User: The target is DUF397 domain-containing protein: MNKNDLDPAWLEEQLARAEWQTASSGGTNCVEVAFLDSAIVAIRDSKNQHKPPHIFDDAEYDAFVDGIMRGKLRRA

The starting antibody Fv, numbered sequentially along each chain, is: VH: EVKLVESGGGLVKPGGSLKLSCAASGFTFSDNVMSWVRQTADKRLEWVASIYSKDFQSYSGSVKGRFTISRDIARNILYLQMSSLRSEDTAMYYCARRRILRAGLVHWGQGTLVTVSS VL: DVVVTQTPLSLPVSLGDQASISCRSSEVLSSWLRDGFFEWYLQKPGQSPKLLIYKLSNRAPGVPDRFSGSGSGTDFTLKISRVEAEDLGVYYCFDVSPSTRKFGGGTKLEIK

Computed backbone of the complex, before any changes:
Amino acid sequence: MNKNDLDPAWLEEQLARAEWQTASSGGTNCVEVAFLDSAIVAIRDSKNQHKPPHIFDDAEYDAFVDGIMRGKLRRA
Amino acid sequence: EVKLVESGGGLVKPGGSLKLSCAASGFTFSDNVMSWVRQTADKRLEWVASIYSKDFQSYSGSVKGRFTISRDIARNILYLQMSSLRSEDTAMYYCARRRILRAGLVHWGQGTLVTVSS
Amino acid sequence: DVVVTQTPLSLPVSLGDQASISCRSSEVLSSWLRDGFFEWYLQKPGQSPKLLIYKLSNRAPGVPDRFSGSGSGTDFTLKISRVEAEDLGVYYCFDVSPSTRKFGGGTKLEIK
């Protein structure tokens, strides 16, 4: 998928109705993830919501998660 | 080849109802935002409604509460149910396709004329 | 209420002229996608409108490179570097942002 070709009107509507999730339960977490229609994933800083979210397709997001699960992106 | 064919227009009295259809071929509705756009006699264009999914539609303020956009995925038909019609709803109604990739109303039908008159 | 004002309403030209059409939105709404909400359409006589420009400055497939779109903020412009007979008709801008969704009033490009 070429994310740069996304319709900005469609993307704006998706973001306006997005359900943002965090990795922690009940805590203050600045990383939020939303799963949009058409296999689009959005990631943002919850304390800097004026900044653009980062947009990925599901394959990119799955690879990121798989890498974490295998220990590839862990801090030293 | 993409093709959009509107039908169901006609003459109707104020307060009446009418259902427009748009038969689509050459693509499926998935990953598309299907829209209705109307053109009045003075050639002004007005966006009327768009449908994103079964559970997500949007309407212009001028038609909200009176018009319903819907679609039949299996038959590849877009609908516009119009109720409580007014003289200002008189227009040529176009069905238009908007892809979520490559944006813009890329394909338009030929239009169907709705005339609301006493 | 957001108003999209398109000028001029009529633009008489000779073939080969440059042409410029402007649209102004009455509100500047902050969104990082804002400029990408602008589109241009041409309606030739007896035809449905056709997409020319999407996402501010991208030409639709088959649209010649003599058409260019630009702008920012509230002010947007379509330029035609050398008008040909096939370019005659009525041009519309469209602010497709979810809070607006308004076409400009149209500009008729016609022969002097």

Model: Every structure and outcome here is computed, and none is measured.

User: The first candidate is light V96R, replacing a CDR-L3 valine that rests against target A9. Does it weaken binding?

Model: Yes, it is predicted to. No reliable pose emerges, so the cause is uncertain, though these surroundings may not accommodate a long, charged side chain. The starting design remains the reference.

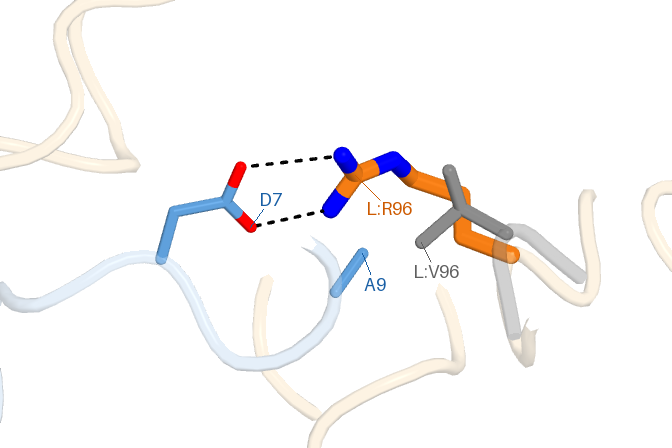
Light V96R beside target D7 and A9, with the old side chain gray, the new one orange and target residues blue. Throughout, dashed lines are the polar contacts of just the one model drawn; the discussion ignores those that don't recur across predictions.

User: Heavy V33 grazes target W10, while heavy I100 lies against W10 and shares a backbone hydrogen bond with target D7. Can I order heavy V33I with I100L without worrying about losing binding?

Model: No, predicted binding drops sharply, and the complex cannot be placed confidently. The fit around target W10 may depend on size and branching, but neither change is tested alone.

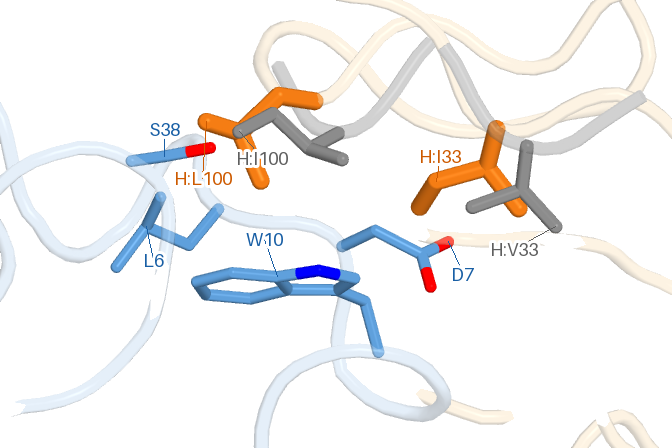
Heavy I100L and V33I with target L6, D7, W10 and S38.

User: Next come heavy F56N and R102L with light W32Y and F37D. On the target, heavy F56 touches E13 and R17, heavy R102 bonds backbone to backbone with D5, light W32 covers L11, P52 and P53, and light F37 meets P8, A9 and E12. Is this candidate likely to be stickier?

Model: No, it is predicted to be far less sticky, with no dependable pose. Trading two phenylalanines for small polar residues probably costs packing, although any of the four changes could contribute.

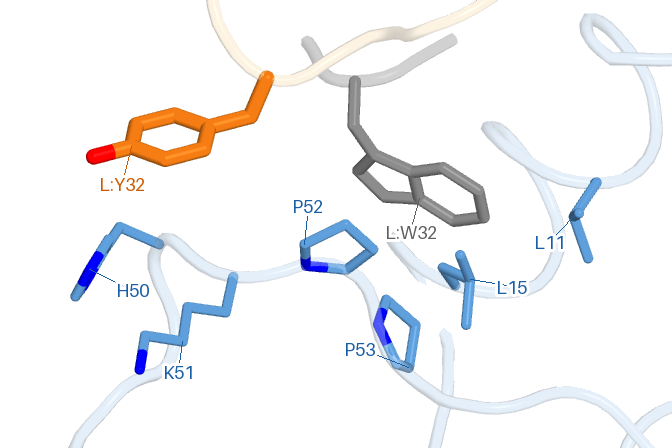
Light W32Y overlaid on the reference's pose, near target L11, L15, P52 and P53.

User: In CDR-L1, light L33 contacts target P8, L11 and E12, and light G36 just reaches P8. Does light L33F with G36R bind more tightly than the reference?

Model: No, about as tightly in the prediction, so neither is kept. Light F33 adds target L15, light R36 leans on target P8, and light W32 gains packing on target K51 and hydrogen bonds to the H50 and K51 backbone. The extra contacts bring no evident benefit.

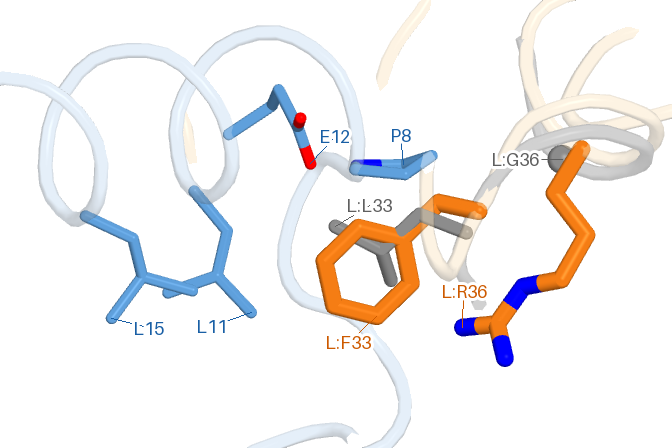
Light L33F and G36R with target P8, L11, E12 and L15.

User: Light Y54 is a framework residue with no lasting target contact. Does light Y54L reduce binding?

Model: No, it increases predicted binding and joins the reference. The leucine also stays off the target, but heavy R102 gains a salt bridge with target D5. The effect seems indirect, perhaps through how nearby loops settle.

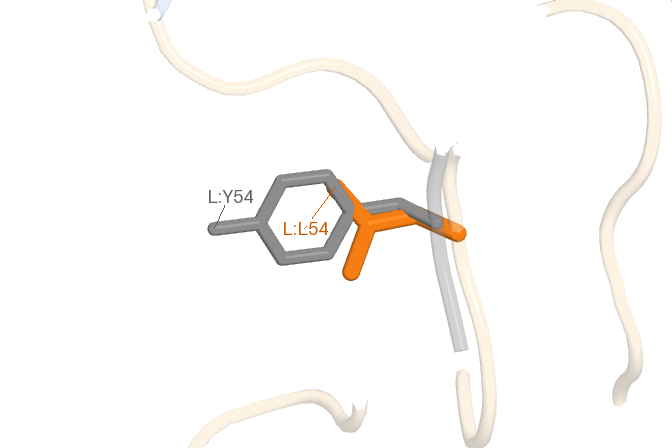
Light Y54L, with no target residue close enough to draw.

User: Heavy F56 lies against target E13 and R17, and heavy L101 against target M1 and L6. Does heavy F56A with L101V weaken binding?

Model: Yes, the predicted loss is large, and no trustworthy pose remains. Both changes shrink hydrophobic side chains, so lost packing is plausible at either site.

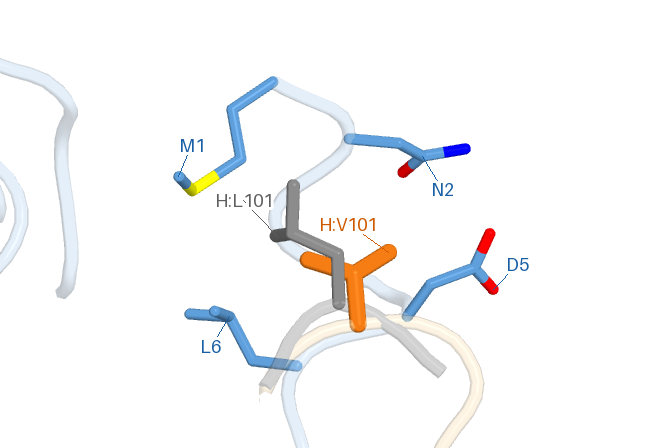
Heavy L101V with target M1, N2, D5 and L6.

User: Light V96 still touches target A9. With light Y54L in place, can I order light V96R without risking binding?

Model: No, binding is expected to fall steeply. The pose is again unresolved, suggesting that the framework change alone does not help arginine fit.

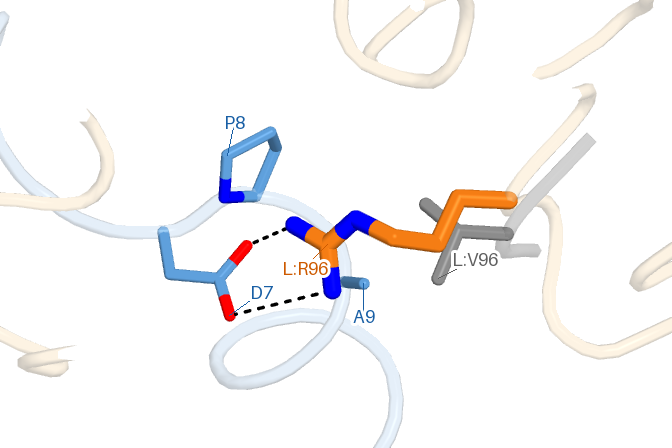
Light V96R with target D7, P8 and A9.

User: Heavy S53, in CDR-H2, has no consistent target contact. Is heavy S53D likely to make the binder stickier?

Model: No, it is modelled as less sticky. The aspartate brushes target D37 and S38, and heavy K54 packs and forms a salt bridge with D37, while heavy R102 loses its bridge to target D5. That loss, or having two acids close together, may offset the gain in this setting.

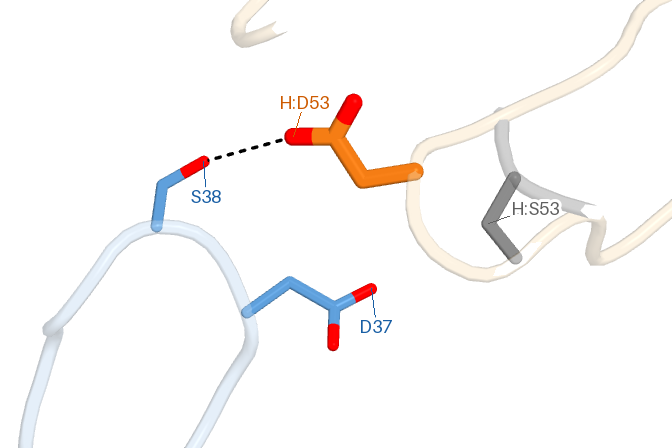
Heavy S53D with target D37 and S38.

User: Consider heavy R98K, L101V and A103T with light K55M. Heavy R98 and A103 touch target D7, R98 through a salt bridge, and heavy L101 meets target M1 and L6. Light K55 rests on target P8 and hydrogen-bonds to the backbone of target N4, D5 and L6. Does this candidate bind more tightly than the reference?

Model: No, far less tightly by prediction, and its placement is uncertain. Methionine cannot donate lysine's side-chain hydrogen bonds, which is one possible cause among the four changes.

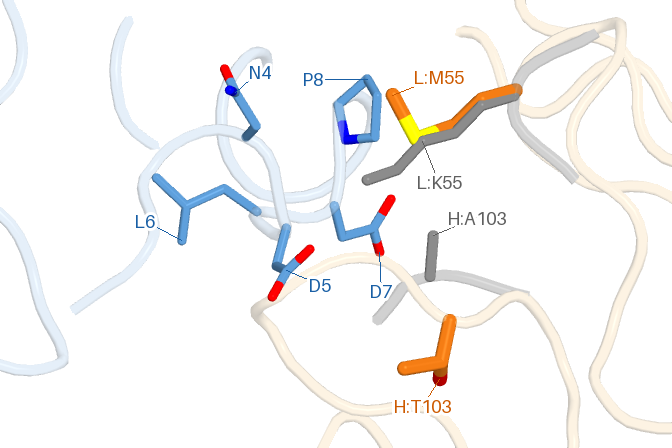
Light K55M and heavy A103T overlaid on the reference's pose, with target N4 through P8.

User: Heavy R98 forms a salt bridge with target D7, as light R101 does with target E13. Does heavy R98W with light R101I reduce binding?

Model: Yes, it greatly reduces computed binding and leaves no convincing pose. Both target acids presumably lose their positive partners, and tryptophan's bulk may add to the problem.

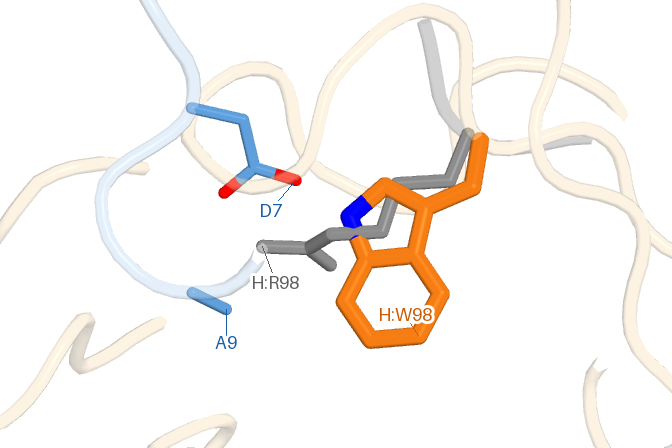
Heavy R98W overlaid on the reference's pose, with target D7 and A9.

User: Light L29 and S30, in CDR-L1, make no sustained target contact. Does light L29S with S30K weaken binding?

Model: No, it strengthens predicted binding, and both enter the reference. Neither new residue engages the target, and heavy R102 loses its salt bridge to target D5, so the contacts do not explain the gain.

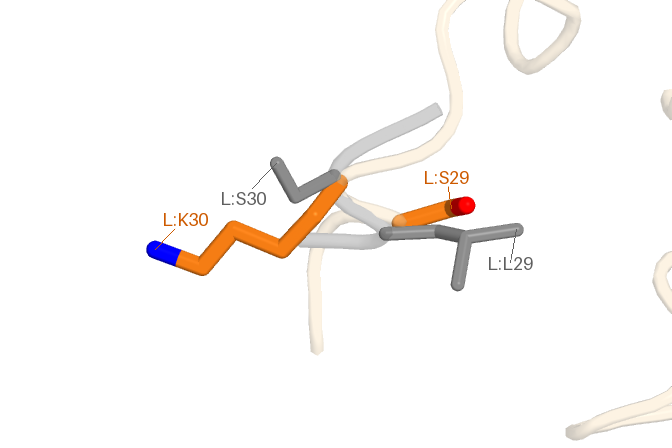
Light L29S and S30K, with no target residue close enough to draw.

User: On this reference, light V96 again sits against target A9. Can I order light V96R without losing binding?

Model: Yes, predicted binding holds about steady, though the change is not kept. Light R96 forms a salt bridge with target D7 as heavy R98 loses its own, which may be an even trade. Heavy V33 gains packing on target W10 and heavy A103 a backbone bond with target D5, while heavy Y52 leaves target E13 and heavy L101 leaves target M1.

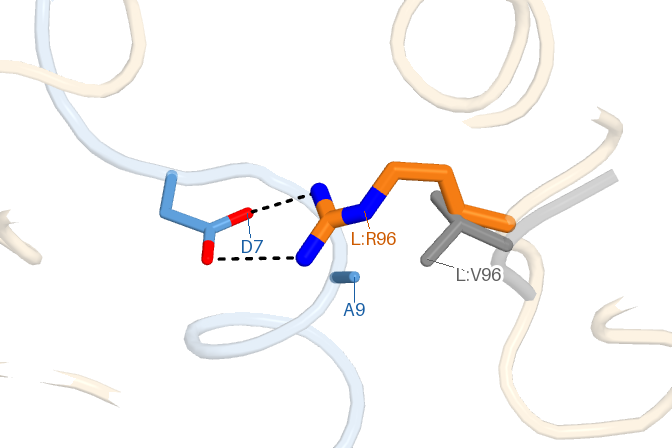
Light V96R with target D7 and A9.

User: Now take heavy S53D and L105E with light V96R and T100S. Of the old residues, only light V96 steadily touches the target, at A9. Is this combination likely to be stickier?

Model: Yes, it is predicted to be stickier, and all four are carried forward. Light R96 packs against target A9 and takes over the D7 salt bridge from heavy R98. Heavy D53 skims target D37 and S38, heavy K54 bridges to D37, and heavy V33 meets target W10, while heavy Y52 and F56 leave target E13.

Heavy E105 and light S100 make no steady contact. Since neither light V96R nor heavy S53D helps alone where tried, the changes may cooperate, perhaps with the new acids balancing the added arginine.

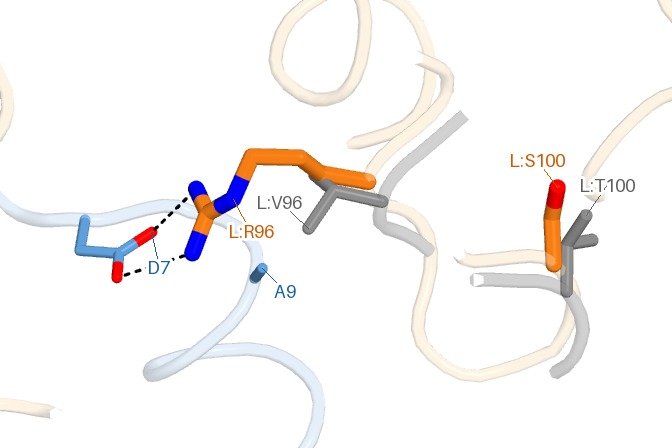
Light V96R and T100S with target D7 and A9.

User: What about heavy F56L and R102Y with light S31K and L33K? On the target, heavy F56 touches R17, heavy R102 grazes D5, light S31 hydrogen-bonds to E12, and light L33 covers P8, L11 and E12. Does this bind more tightly than the reference?

Model: No, much less tightly in the model. Heavy L56 keeps target R17, heavy Y102 rests on target D5, and light W32 adds target L15. However, light K31 hardly reaches target E12 and light K33 disengages. Losing that hydrogen bond and hydrophobic packing is a likely cause, though no change is isolated.

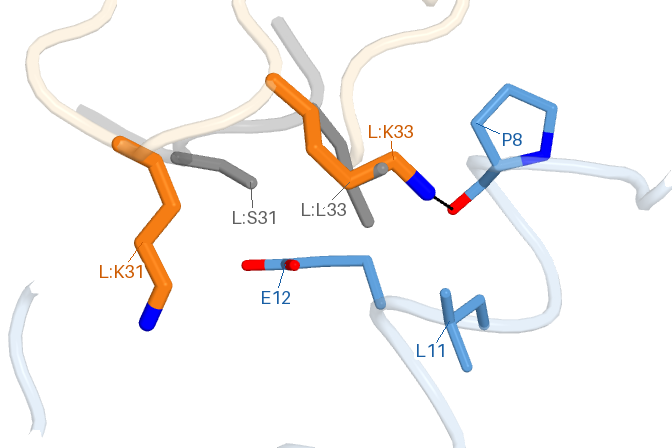
Light L33K and S31K with target P8, L11 and E12.

User: Light F37 lies across target P8, A9 and E12. Does light F37L reduce binding?

Model: Yes, it reduces predicted binding. Leucine keeps target P8 and A9 but misses E12. Light W32 and L33 also lose target L11, and heavy L101 loses target I40, although light W32 gains target L15 and heavy R102 bridges to target D5. The larger ring probably supports the neighbouring packing as well as its own.

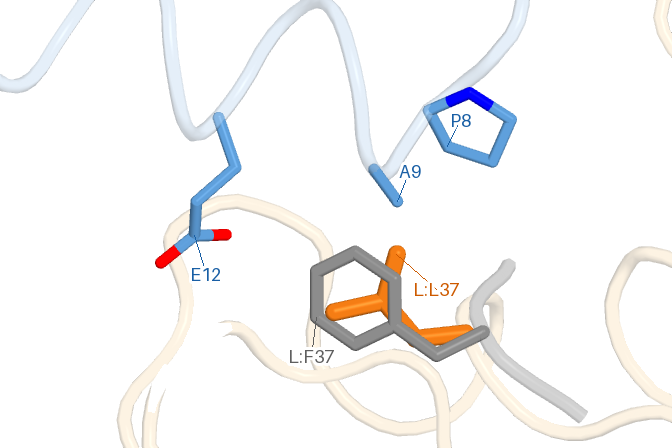
Light F37L with target P8, A9 and E12.

User: Heavy D53 lightly contacts target D37 and S38. Light K55 touches target P8 and hydrogen-bonds to the backbone of target N4 and L6. Does heavy D53N with light K55N weaken binding?

Model: Yes, severely, according to the prediction, and no credible pose emerges. Asparagine may be too short to replace lysine's backbone contacts, though the heavy change could also matter.

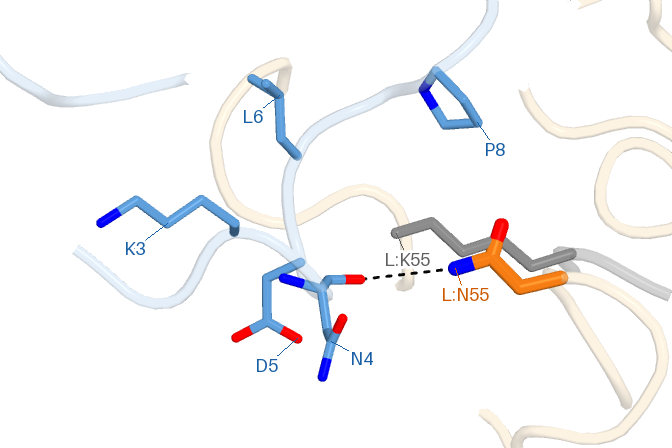
Light K55N with target K3, N4, D5, L6 and P8.

User: Which design is best overall, and what does this target want?

Model: The best carries heavy S53D and L105E with light L29S, S30K, Y54L, V96R and T100S. It has a confidently modelled interface and is predicted to bind far better than the start.

Its sequence is: VH: EVKLVESGGGLVKPGGSLKLSCAASGFTFSDNVMSWVRQTADKRLEWVASIYDKDFQSYSGSVKGRFTISRDIARNILYLQMSSLRSEDTAMYYCARRRILRAGEVHWGQGTLVTVSS VL: DVVVTQTPLSLPVSLGDQASISCRSSEVSKSWLRDGFFEWYLQKPGQSPKLLILKLSNRAPGVPDRFSGSGSGTDFTLKISRVEAEDLGVYYCFDRSPSSRKFGGGTKLEIK

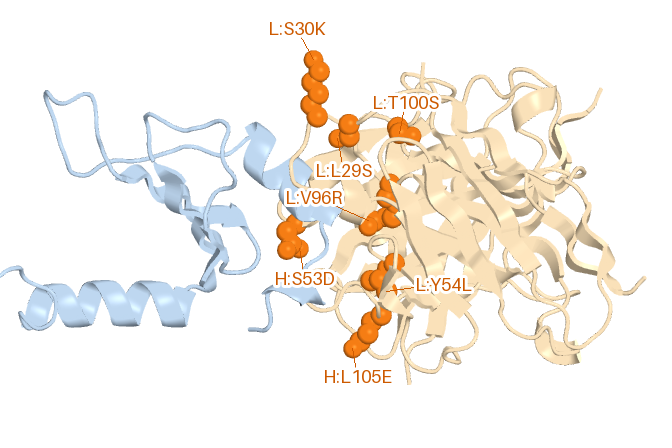
The final complex, with the target pale blue, the binder pale orange and side chains that differ from the start as orange spheres.

The predictions favor hydrophobic packing along the target helix that begins at P8. Light W32, L33 and F37 together cover target P8, A9, L11 and E12, with phenylalanine preferred to leucine at light 37. Heavy V33, Y52 and I100 surround target W10, and heavy F56 meets target R17.

They also favor positive partners for the target's acids: light R96 for D7, light R101 for E13 and heavy K54 for D37. Arginine at light 96 is favored only as part of the final combination. Hydrogen bonds complete the interface, from the long light K55 to the target's N4 and L6 backbone, from the small polar light S31 and heavy D31 to target E12 and S38, and from the heavy I100 and A103 backbone to target D7 and D5.

The predictions argue against shrinking or charging the hydrophobic contacts, reshaping the pair at heavy 33 and 100, replacing light K55, or making heavy R98 and light R101 hydrophobic. Most of those warnings come from grouped changes, so they apply more firmly to the combinations than to any single position.